Scientist: The target is a rhodanese domain-containing protein from Cyanobacteriota, possibly just one domain of it: MFTIPAPFKNRSEVSDLKERLDWGEPALTIIDVRDREAFNQSHITGAVSLPMDELVNRALNNFELIRDIYIYGATEKETALGVTKLRLAGYKKVAELVGGLNAWKASGYPVEG

The starting binder is an 86-residue minibinder: DSAVLRRLRSMSPRELYDFFRRNRDRLVAALERESGSRPARYFLRFLRMMVENARESPEALAEYARRFRAWLRENPRFAARIFAAV

Here is the predicted structure of the unmutated complex.
């Protein structure tokens, strides 16, 4: 039986994202807003490093406003701030990744770094 | 720009859903001939989900259309080839 893909949610579980990646869905972007040192040590496979102070400028230069974006920081507060900044910049589909890198690792999903 | 892709882009979410249902078998056959490619593998899963397990609420149909249009935007040459066979 096929699993029906979950609709895009403002707060998405790591399993929701993993399922979309396993399906090979195009035009998904995973943004890590932690500092670059934290990113280099370990990050979600396929994530791009856009630290908070670079986030909006680099997103606007690289991604269309209608793109599905999953974002995570070091904390829920940092993640929520990143979500707010992208939405104010005009991004329509921005999801907080609940539990961030820690939840991703706890689920056994692949990391790089 | 392909005439078939222009028609697909102009369809409402309901029209796209009905189009995929009517053409399911021909689309599956065309996609299976391309089964080694990521665009084909994704679209086969998408098509099966949409035809066999989809909710038909306006919200669900709009989401399916949105995901299809993203796939089409990312894979225009592949899509033109697949939908020309239909």
């Amino acid at each position: 039986m096929f699993t029906i893909p979950a609709p895009f949610k403002n707060r998405s579980e790591v399993s929701d994202l993993k399922e979309r990646l396993d399906w090979g869905e195009p035009a998904l972007t995973i943004i890590d807003v932690r500092d670059r040192e934290a990113f280099n040590q370990s990050h979600i496979t396929g994530a791009v490093s856009l630290p908070m102070d670079e986030l909006v400028n680099r997103a606007l230069n690289n991604f269309e406003l209608i793109r599905d974006i999953y974002i995570y920081g070091a904390t829920e507060k940092e993640t929520a701030l990143g979500v707010t900044k992208l939405r104010l910049a005009g991004y329509k589909k921005v999801a907080e990744l609940v539990g961030g890198l820690n939840a991703w690792k706890a689920s056994g999903y692949p990391v790089e770094g | 720009d392909s005439a078939v892709l222009r028609r697909l882009r102009s369809m409402s979410p309901r029209e796209l859903y009905d189009f995929f249902r009517r053409n399911r078998d021909r689309l599956v056959a065309a996609l299976e001939r391309e089964s080694g490619s990521r665009p084909a593998r994704y679209f086969l899963r998408f098509l099966r989900m949409m035809v066999e397990n989809a909710r038909e609420s306006p919200e669900a149909l709009a989401e399916y259309a949105r995901r299809f249009r993203a796939w089409l935007r990312e894979n225009p040459r592949f899509a033109a080839r697949i939908f020309a066979a239909v």

Where does it sit?

Colleague: Its helices 3 and 4 cover the target's N-terminal loop, the helical residue W23 and the loop after it, and a largely charged patch around E64 and D68. Every structure and binding effect we discuss is computed, not measured.

Scientist: After the binder mutations R45→K and N53→F, does binding go down?

Colleague: No, it is predicted to go up. On helix 3, K45 keeps the arginine's packing against target W23 and its hydrogen bond to that residue's backbone. N53 rests on target I4, whereas F53 only grazes F2 and I4, so the contacts don't clearly explain the gain. This becomes the parent, the best design so far, on which the next step builds.

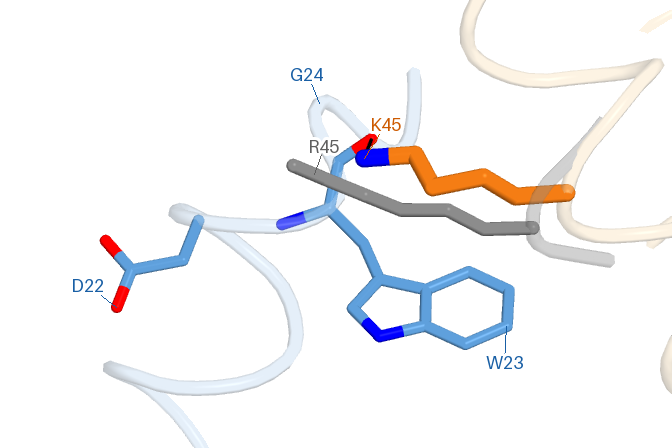
R45→K near target D22, W23 and G24, with the old side chain gray, the new one orange and target residues blue. These views use one predicted model apiece and draw its polar contacts as dashes; only those that persist from model to model count as bonds in the text.

Scientist: What happens to binding if we go with M49→L and R67→M?

Colleague: Predicted binding gets much weaker, with no reliable pose. In the parent, M49 lies against target F2, I4 and W23, while binder R67 hydrogen-bonds to the target's A6 backbone and forms a salt bridge with its E25. Methionine can replace neither polar contact, though either mutation could be responsible.

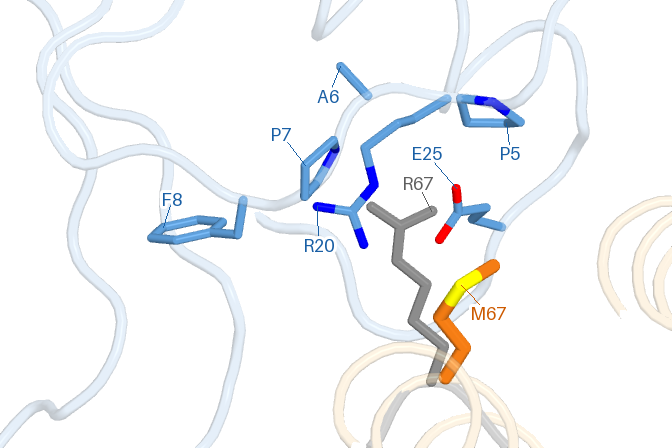
R67→M laid onto the parent's pose, near target A6, R20 and E25.

Scientist: Can you tell me whether A70→Y with W71→L damages the interface?

Colleague: Yes, binding likely suffers badly, and the binder's placement becomes uncertain. On the parent's helix 4, A70 brushes target A27 and W71 rests on target P26. Tyrosine may crowd the small alanine's space, while leucine removes an aromatic face suited to proline.

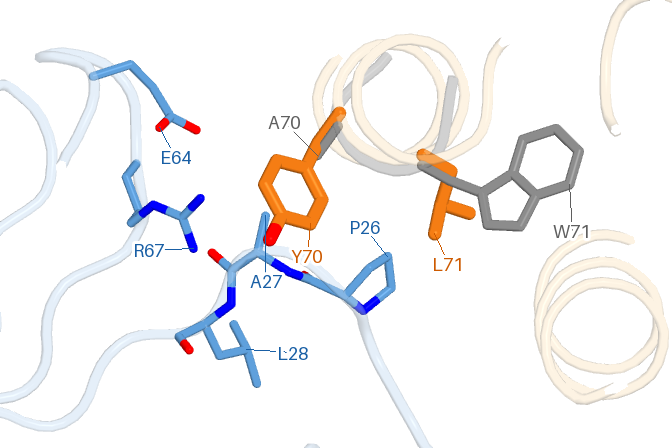
A70→Y and W71→L laid onto the parent's pose, near target P26 and A27.

Scientist: So if I introduce F53→L, R66→N and E74→A, does binding go down?

Colleague: Yes, it drops sharply in the prediction, leaving no trustworthy pose. Besides F53's light touch on target F2 and I4, the parent has salt bridges from R66 to target D68 and from E74 to target R67. Neutral replacements cannot keep those pairings, which plausibly contributes.

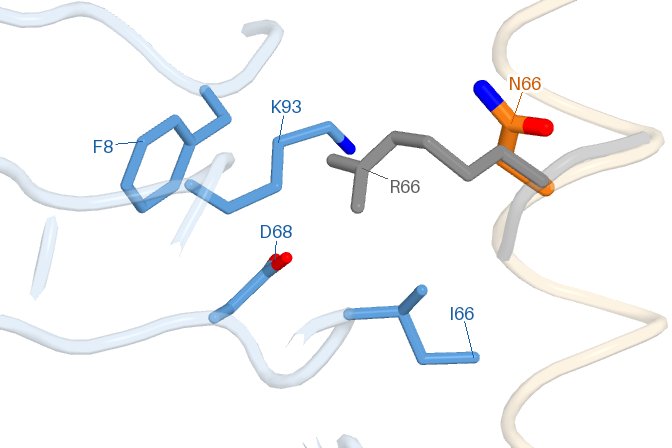
R66→N near target F8, I66, D68 and K93.

Scientist: Is the variant with Y42→T and R73→Y worth pursuing for binding?

Colleague: No, it is predicted to bind worse. Y42 spreads across the target from W23 to P26, whereas threonine only hydrogen-bonds to the W23 backbone. Y73 loses the arginine's salt bridge to target E64 and its packing on I66. Contacts gained elsewhere, including bonds to the target's P5 and F8 backbones, apparently don't compensate.

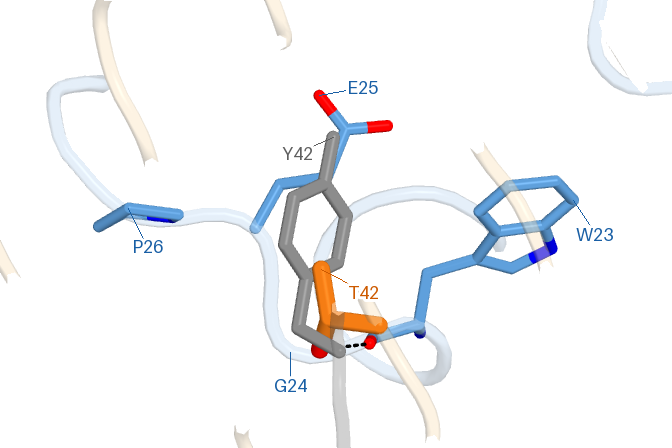
Y42→T near target W23, G24, E25 and P26.

Scientist: After F46→L and S57→N, does binding fall?

Colleague: Yes, modelled binding falls. Either side chain at binder position 46 only skims target W23, and loop position 57 makes no lasting contact. Binder Y42 even gains a hydrogen bond to target E25, so the contacts leave this decline unexplained.

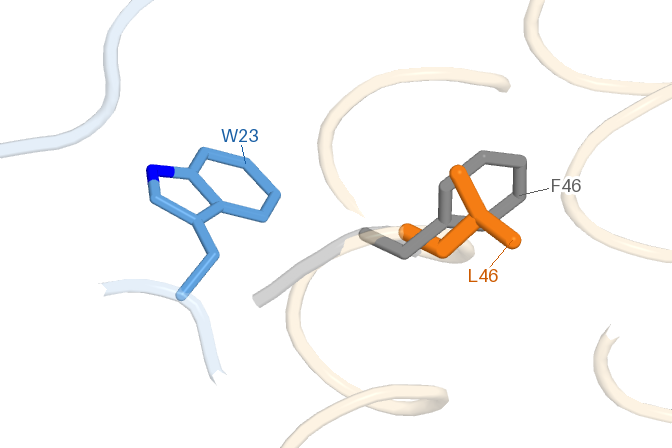
F46→L beside target W23.

Scientist: What happens with K45→N, Y64→F and N75→D?

Colleague: Binding is expected to weaken. N45 still lies against target W23 but loses the backbone hydrogen bond, perhaps because it is shorter. F64 gives up the tyrosine's packing on target I4, and loop residue 75 loses its faint contact with target P26. Their separate costs are unknown.

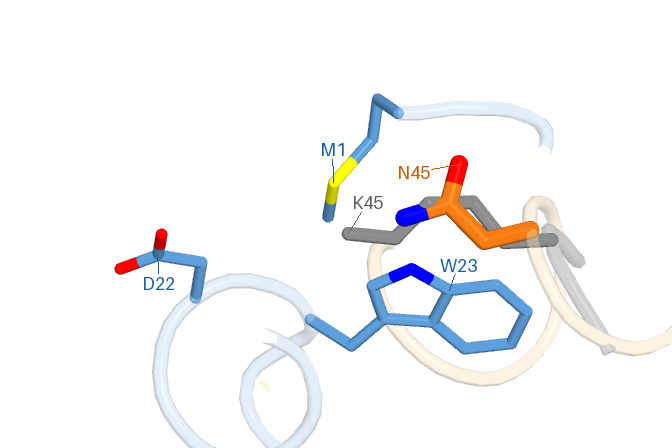
K45→N near target M1, D22 and W23.

Scientist: Would R67→F with A70→I damage the interface?

Colleague: Yes, binding likely suffers greatly, and no dependable pose emerges. Phenylalanine cannot reproduce the arginine's polar links to the target's A6 backbone and E25. Isoleucine also adds branched bulk where alanine just reaches target A27, which may compound the problem.

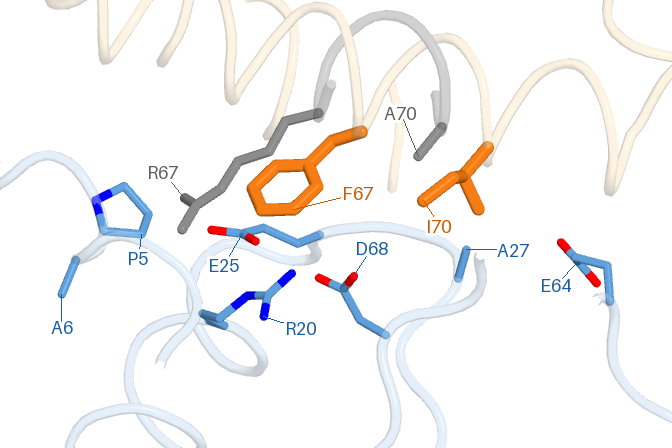
R67→F and A70→I near target A6, R20, E25 and A27.

Scientist: If I introduce Y42→H, F46→W and E63→L, does binding go down?

Colleague: Yes, computed binding drops steeply, with no convincing placement. Histidine may cover target W23 through P26 less well than tyrosine, and tryptophan enlarges a residue that only brushes W23. E63, which rests on target P7 in the parent, loses its charge. Any of these could matter.

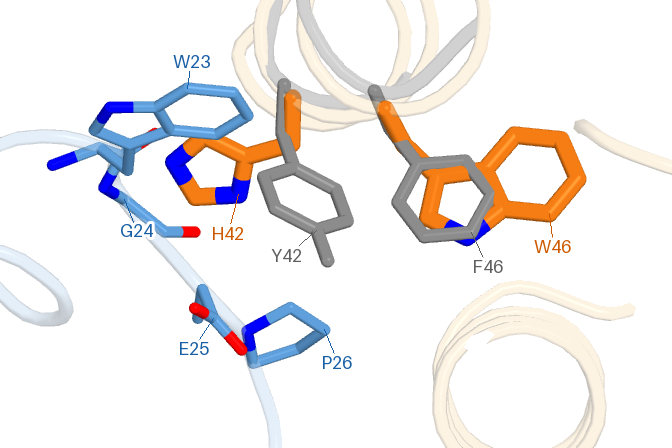
Y42→H and F46→W laid onto the parent's pose, near target W23 through P26.

Scientist: Is Y42→F with E74→G worth pursuing?

Colleague: No, it is predicted to bind far worse, and its pose is unresolved. F42 retains the ring that covers target W23 through P26 but lacks the hydroxyl. Glycine removes the side chain that meets target P26 and A27 and pairs with target R67, and it may also loosen helix 4.

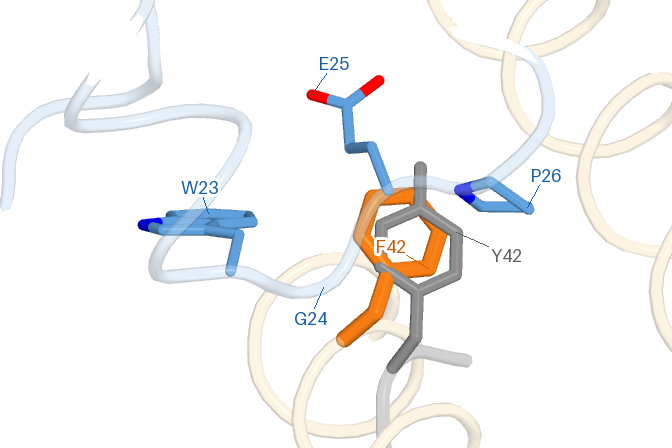
Y42→F near target W23, G24, E25 and P26.

Scientist: After S10→A, F46→I and M49→V, does binding decline?

Colleague: No, predicted binding rises greatly, making this the new parent. Locally, little changes: V49 meets target F2, I4 and W23 as methionine does, I46 still grazes W23, and position 10 on helix 1 has no stable target contact.

Elsewhere, hydrogen bonds appear from binder Y42 to target E25, from E63 to the target's F8 backbone and from Y64 to its P5 backbone, although binder R67 loses its salt bridge. The smaller, branched side chains may let the helices settle better, but no single mutation can take the credit.

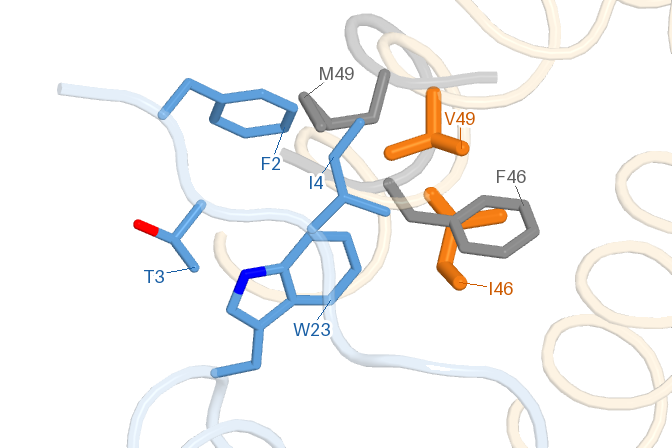
M49→V and F46→I near target F2, I4 and W23.

Scientist: What happens if we go with W71→F and N75→E?

Colleague: Binding improves in the prediction, and both mutations are carried forward. F71 keeps the tryptophan's packing on target P26, suggesting that a smaller aromatic ring suffices. E75 loses the asparagine's glancing contact with that proline, and binder Y42 comes off target G24. Nothing here clearly accounts for the gain.

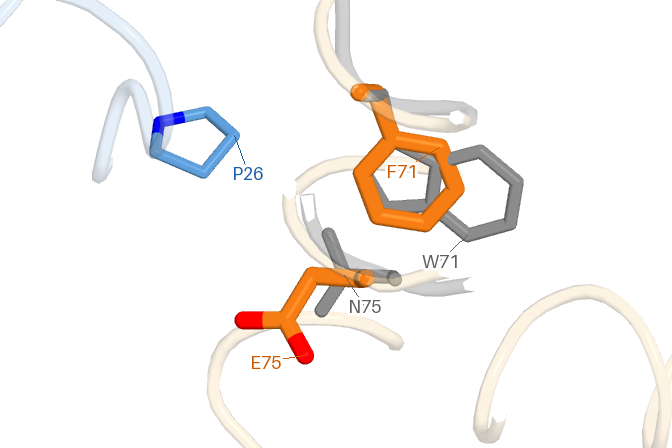
W71→F and N75→E near target P26.

Scientist: Can you tell me whether I46→F with R48→L harms the interface?

Colleague: Yes, binding likely suffers severely. L48 loses the arginine's packing on target F2. F46 skims target W23 just as isoleucine does, yet binder Y42 and Y64 lose their hydrogen bonds and F53 leaves target F2. The returning ring may shift how helix 3 sits, though this step doesn't isolate it.

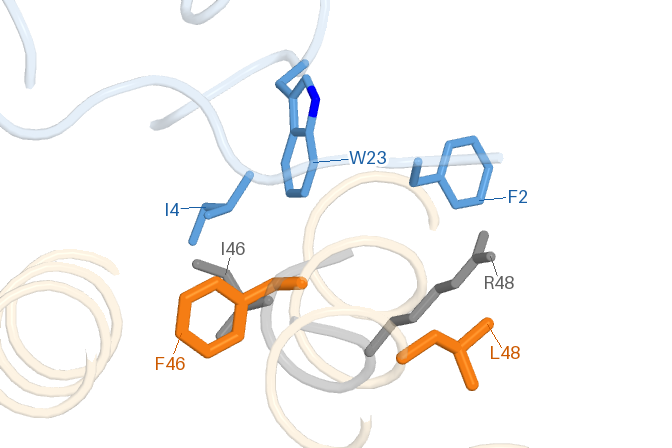
I46→F and R48→L near target F2, I4 and W23.

Scientist: So if I introduce E63→M, R73→L and E74→Q, does binding go down?

Colleague: Yes, it is expected to plunge, and no pose is credible. The parent's E63 hydrogen-bonds to the target's F8 backbone, while R73 and E74 pair with target E64 and R67. Neutralizing all three probably spoils the polar match along helix 4.

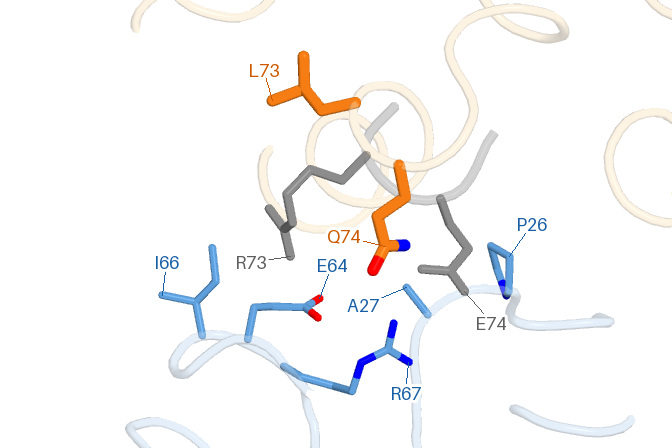
E74→Q and R73→L laid onto the parent's pose, near target P26, E64, I66 and R67.

Scientist: Is the R48→Q and V49→I variant worth pursuing?

Colleague: No, its modelled binding is far worse. Q48 still lies on target F2, but I49 loses target I4 while keeping F2 and W23. Target W23 also loses its backbone bond from binder K45 and its packing with binder Y64. The fit around position 49 may be sensitive to shape, or the charge at 48 may matter.

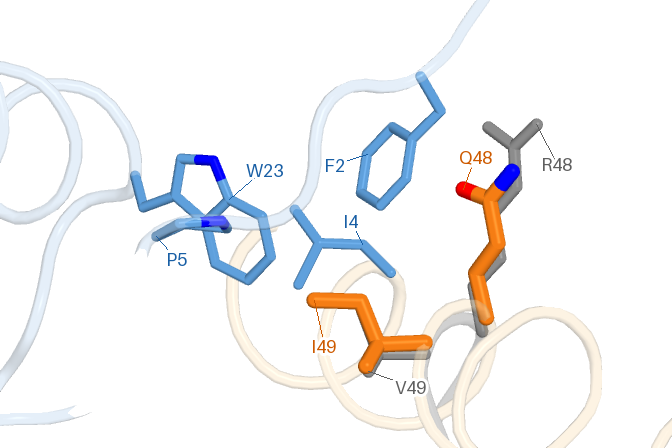
V49→I and R48→Q near target F2, I4, P5 and W23.

Scientist: After Y42→I, R67→E and A70→M, does binding go down?

Colleague: Yes, predicted binding goes far down, without a settled pose. Isoleucine lacks the ring and hydroxyl that Y42 presents to target W23, E25 and P26. Glutamate might seem suited to nearby target R20, but it cannot donate the arginine's hydrogen bond to the target's A6 backbone. Methionine may also crowd target A27.

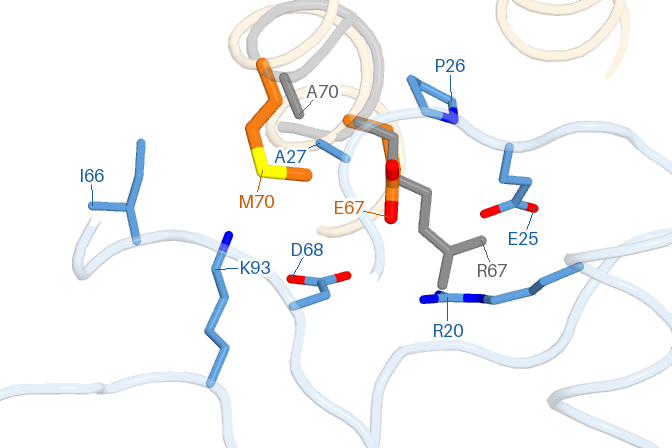
R67→E and A70→M near target R20, E25 and A27.

Scientist: What happens with K45→R, I46→F and M50→F?

Colleague: Computed binding gets much weaker. R45 keeps the packing on target F2 and W23 but bonds to the backbone of D22 instead of W23. Position 50 has no consistent target contact either way. As in the earlier step restoring F46, that residue only grazes W23, yet binder Y42 loses its bond to target E25 and F53 leaves target F2. That repetition casts suspicion on F46 without proving it responsible.

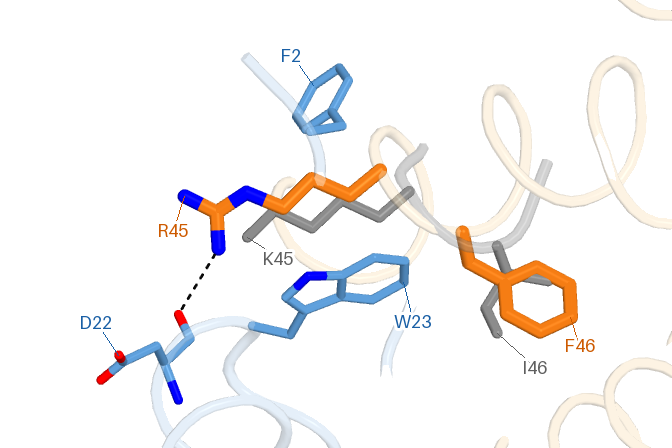
K45→R and I46→F near target F2, D22 and W23.

Scientist: Would Y42→S with K45→L damage the interface?

Colleague: Yes, binding likely suffers heavily. S42 trades the tyrosine's broad packing and bond to target E25 for a backbone-to-backbone bond with W23. L45 lies against target P5, W23 and E25, but its side chain cannot hydrogen-bond. Binder Y64 also loses target I4, P5 and W23, suggesting that the disturbance reaches helix 4.

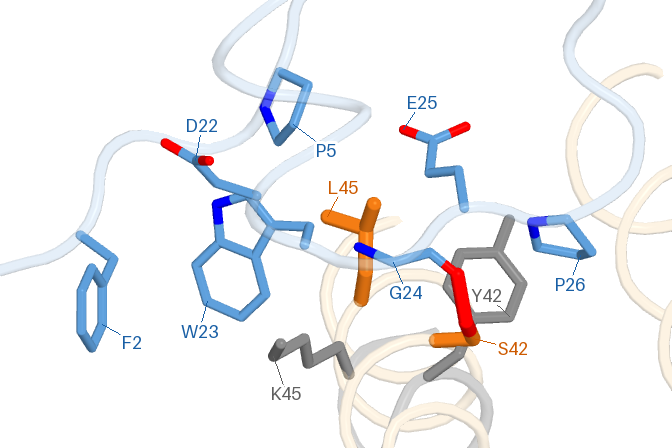
K45→L and Y42→S near target F2, P5, W23 and E25.

Scientist: If I introduce R38→K and R66→E, does binding go down?

Colleague: Yes, a large drop is predicted. On helix 3, K38 loses only a light touch on target G24 and E25. E66 loses the salt bridge to target D68 and the packing on target K93. Reversing the charge could ease repulsion from target R20 and K93, but pairing with D68 seems more valuable.

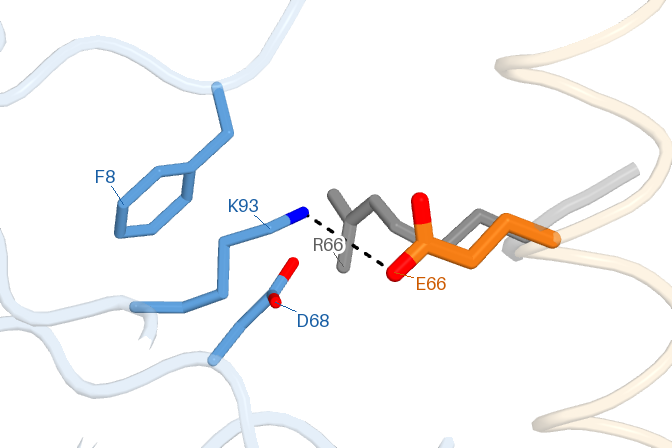
R66→E near target F8, D68 and K93.

Scientist: Which design comes out best overall?

Colleague: The one carrying S10→A, R45→K, F46→I, M49→V, N53→F, W71→F and N75→E. It has a confidently modelled interface and is predicted to bind far better than the start: DSAVLRRLRAMSPRELYDFFRRNRDRLVAALERESGSRPARYFLKILRVMVEFARESPEALAEYARRFRAFLREEPRFAARIFAAV

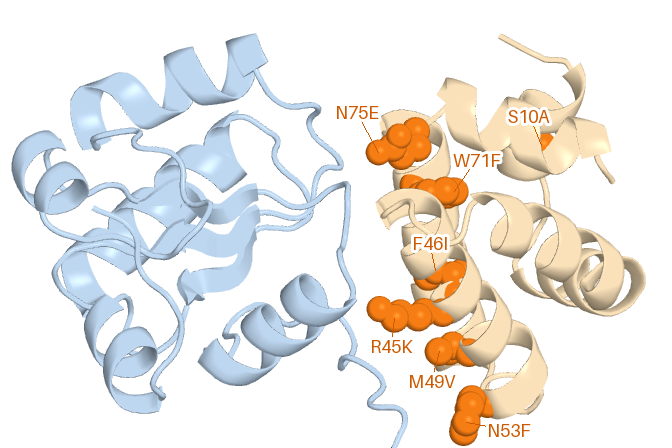
The final complex, with the target pale blue, the binder pale orange and side chains that differ from the start as orange spheres.

Scientist: So what does this target want from a binder?

Colleague: On helix 3, the predictions favor compact I46 and V49 near target W23, with R48, V49 and F53 covering the target's hydrophobic F2 and I4 patch. They also favor side chains that both pack and hydrogen-bond: Y42 to target E25, and K45 to the target's W23 backbone.

On helix 4, they favor E63, Y64 and R67 bonding to the backbone of the target's N-terminal loop, and an aromatic residue at 71 on target P26. Binder R66, R73 and E74 supply opposite charges for target D68, E64 and R67, respectively.

Because the mutations come in groups, each rule is an inference. Still, the predictions disfavor designs that enlarge position 70, restore phenylalanine at 46, replace Y42 or strip those charges from helix 4.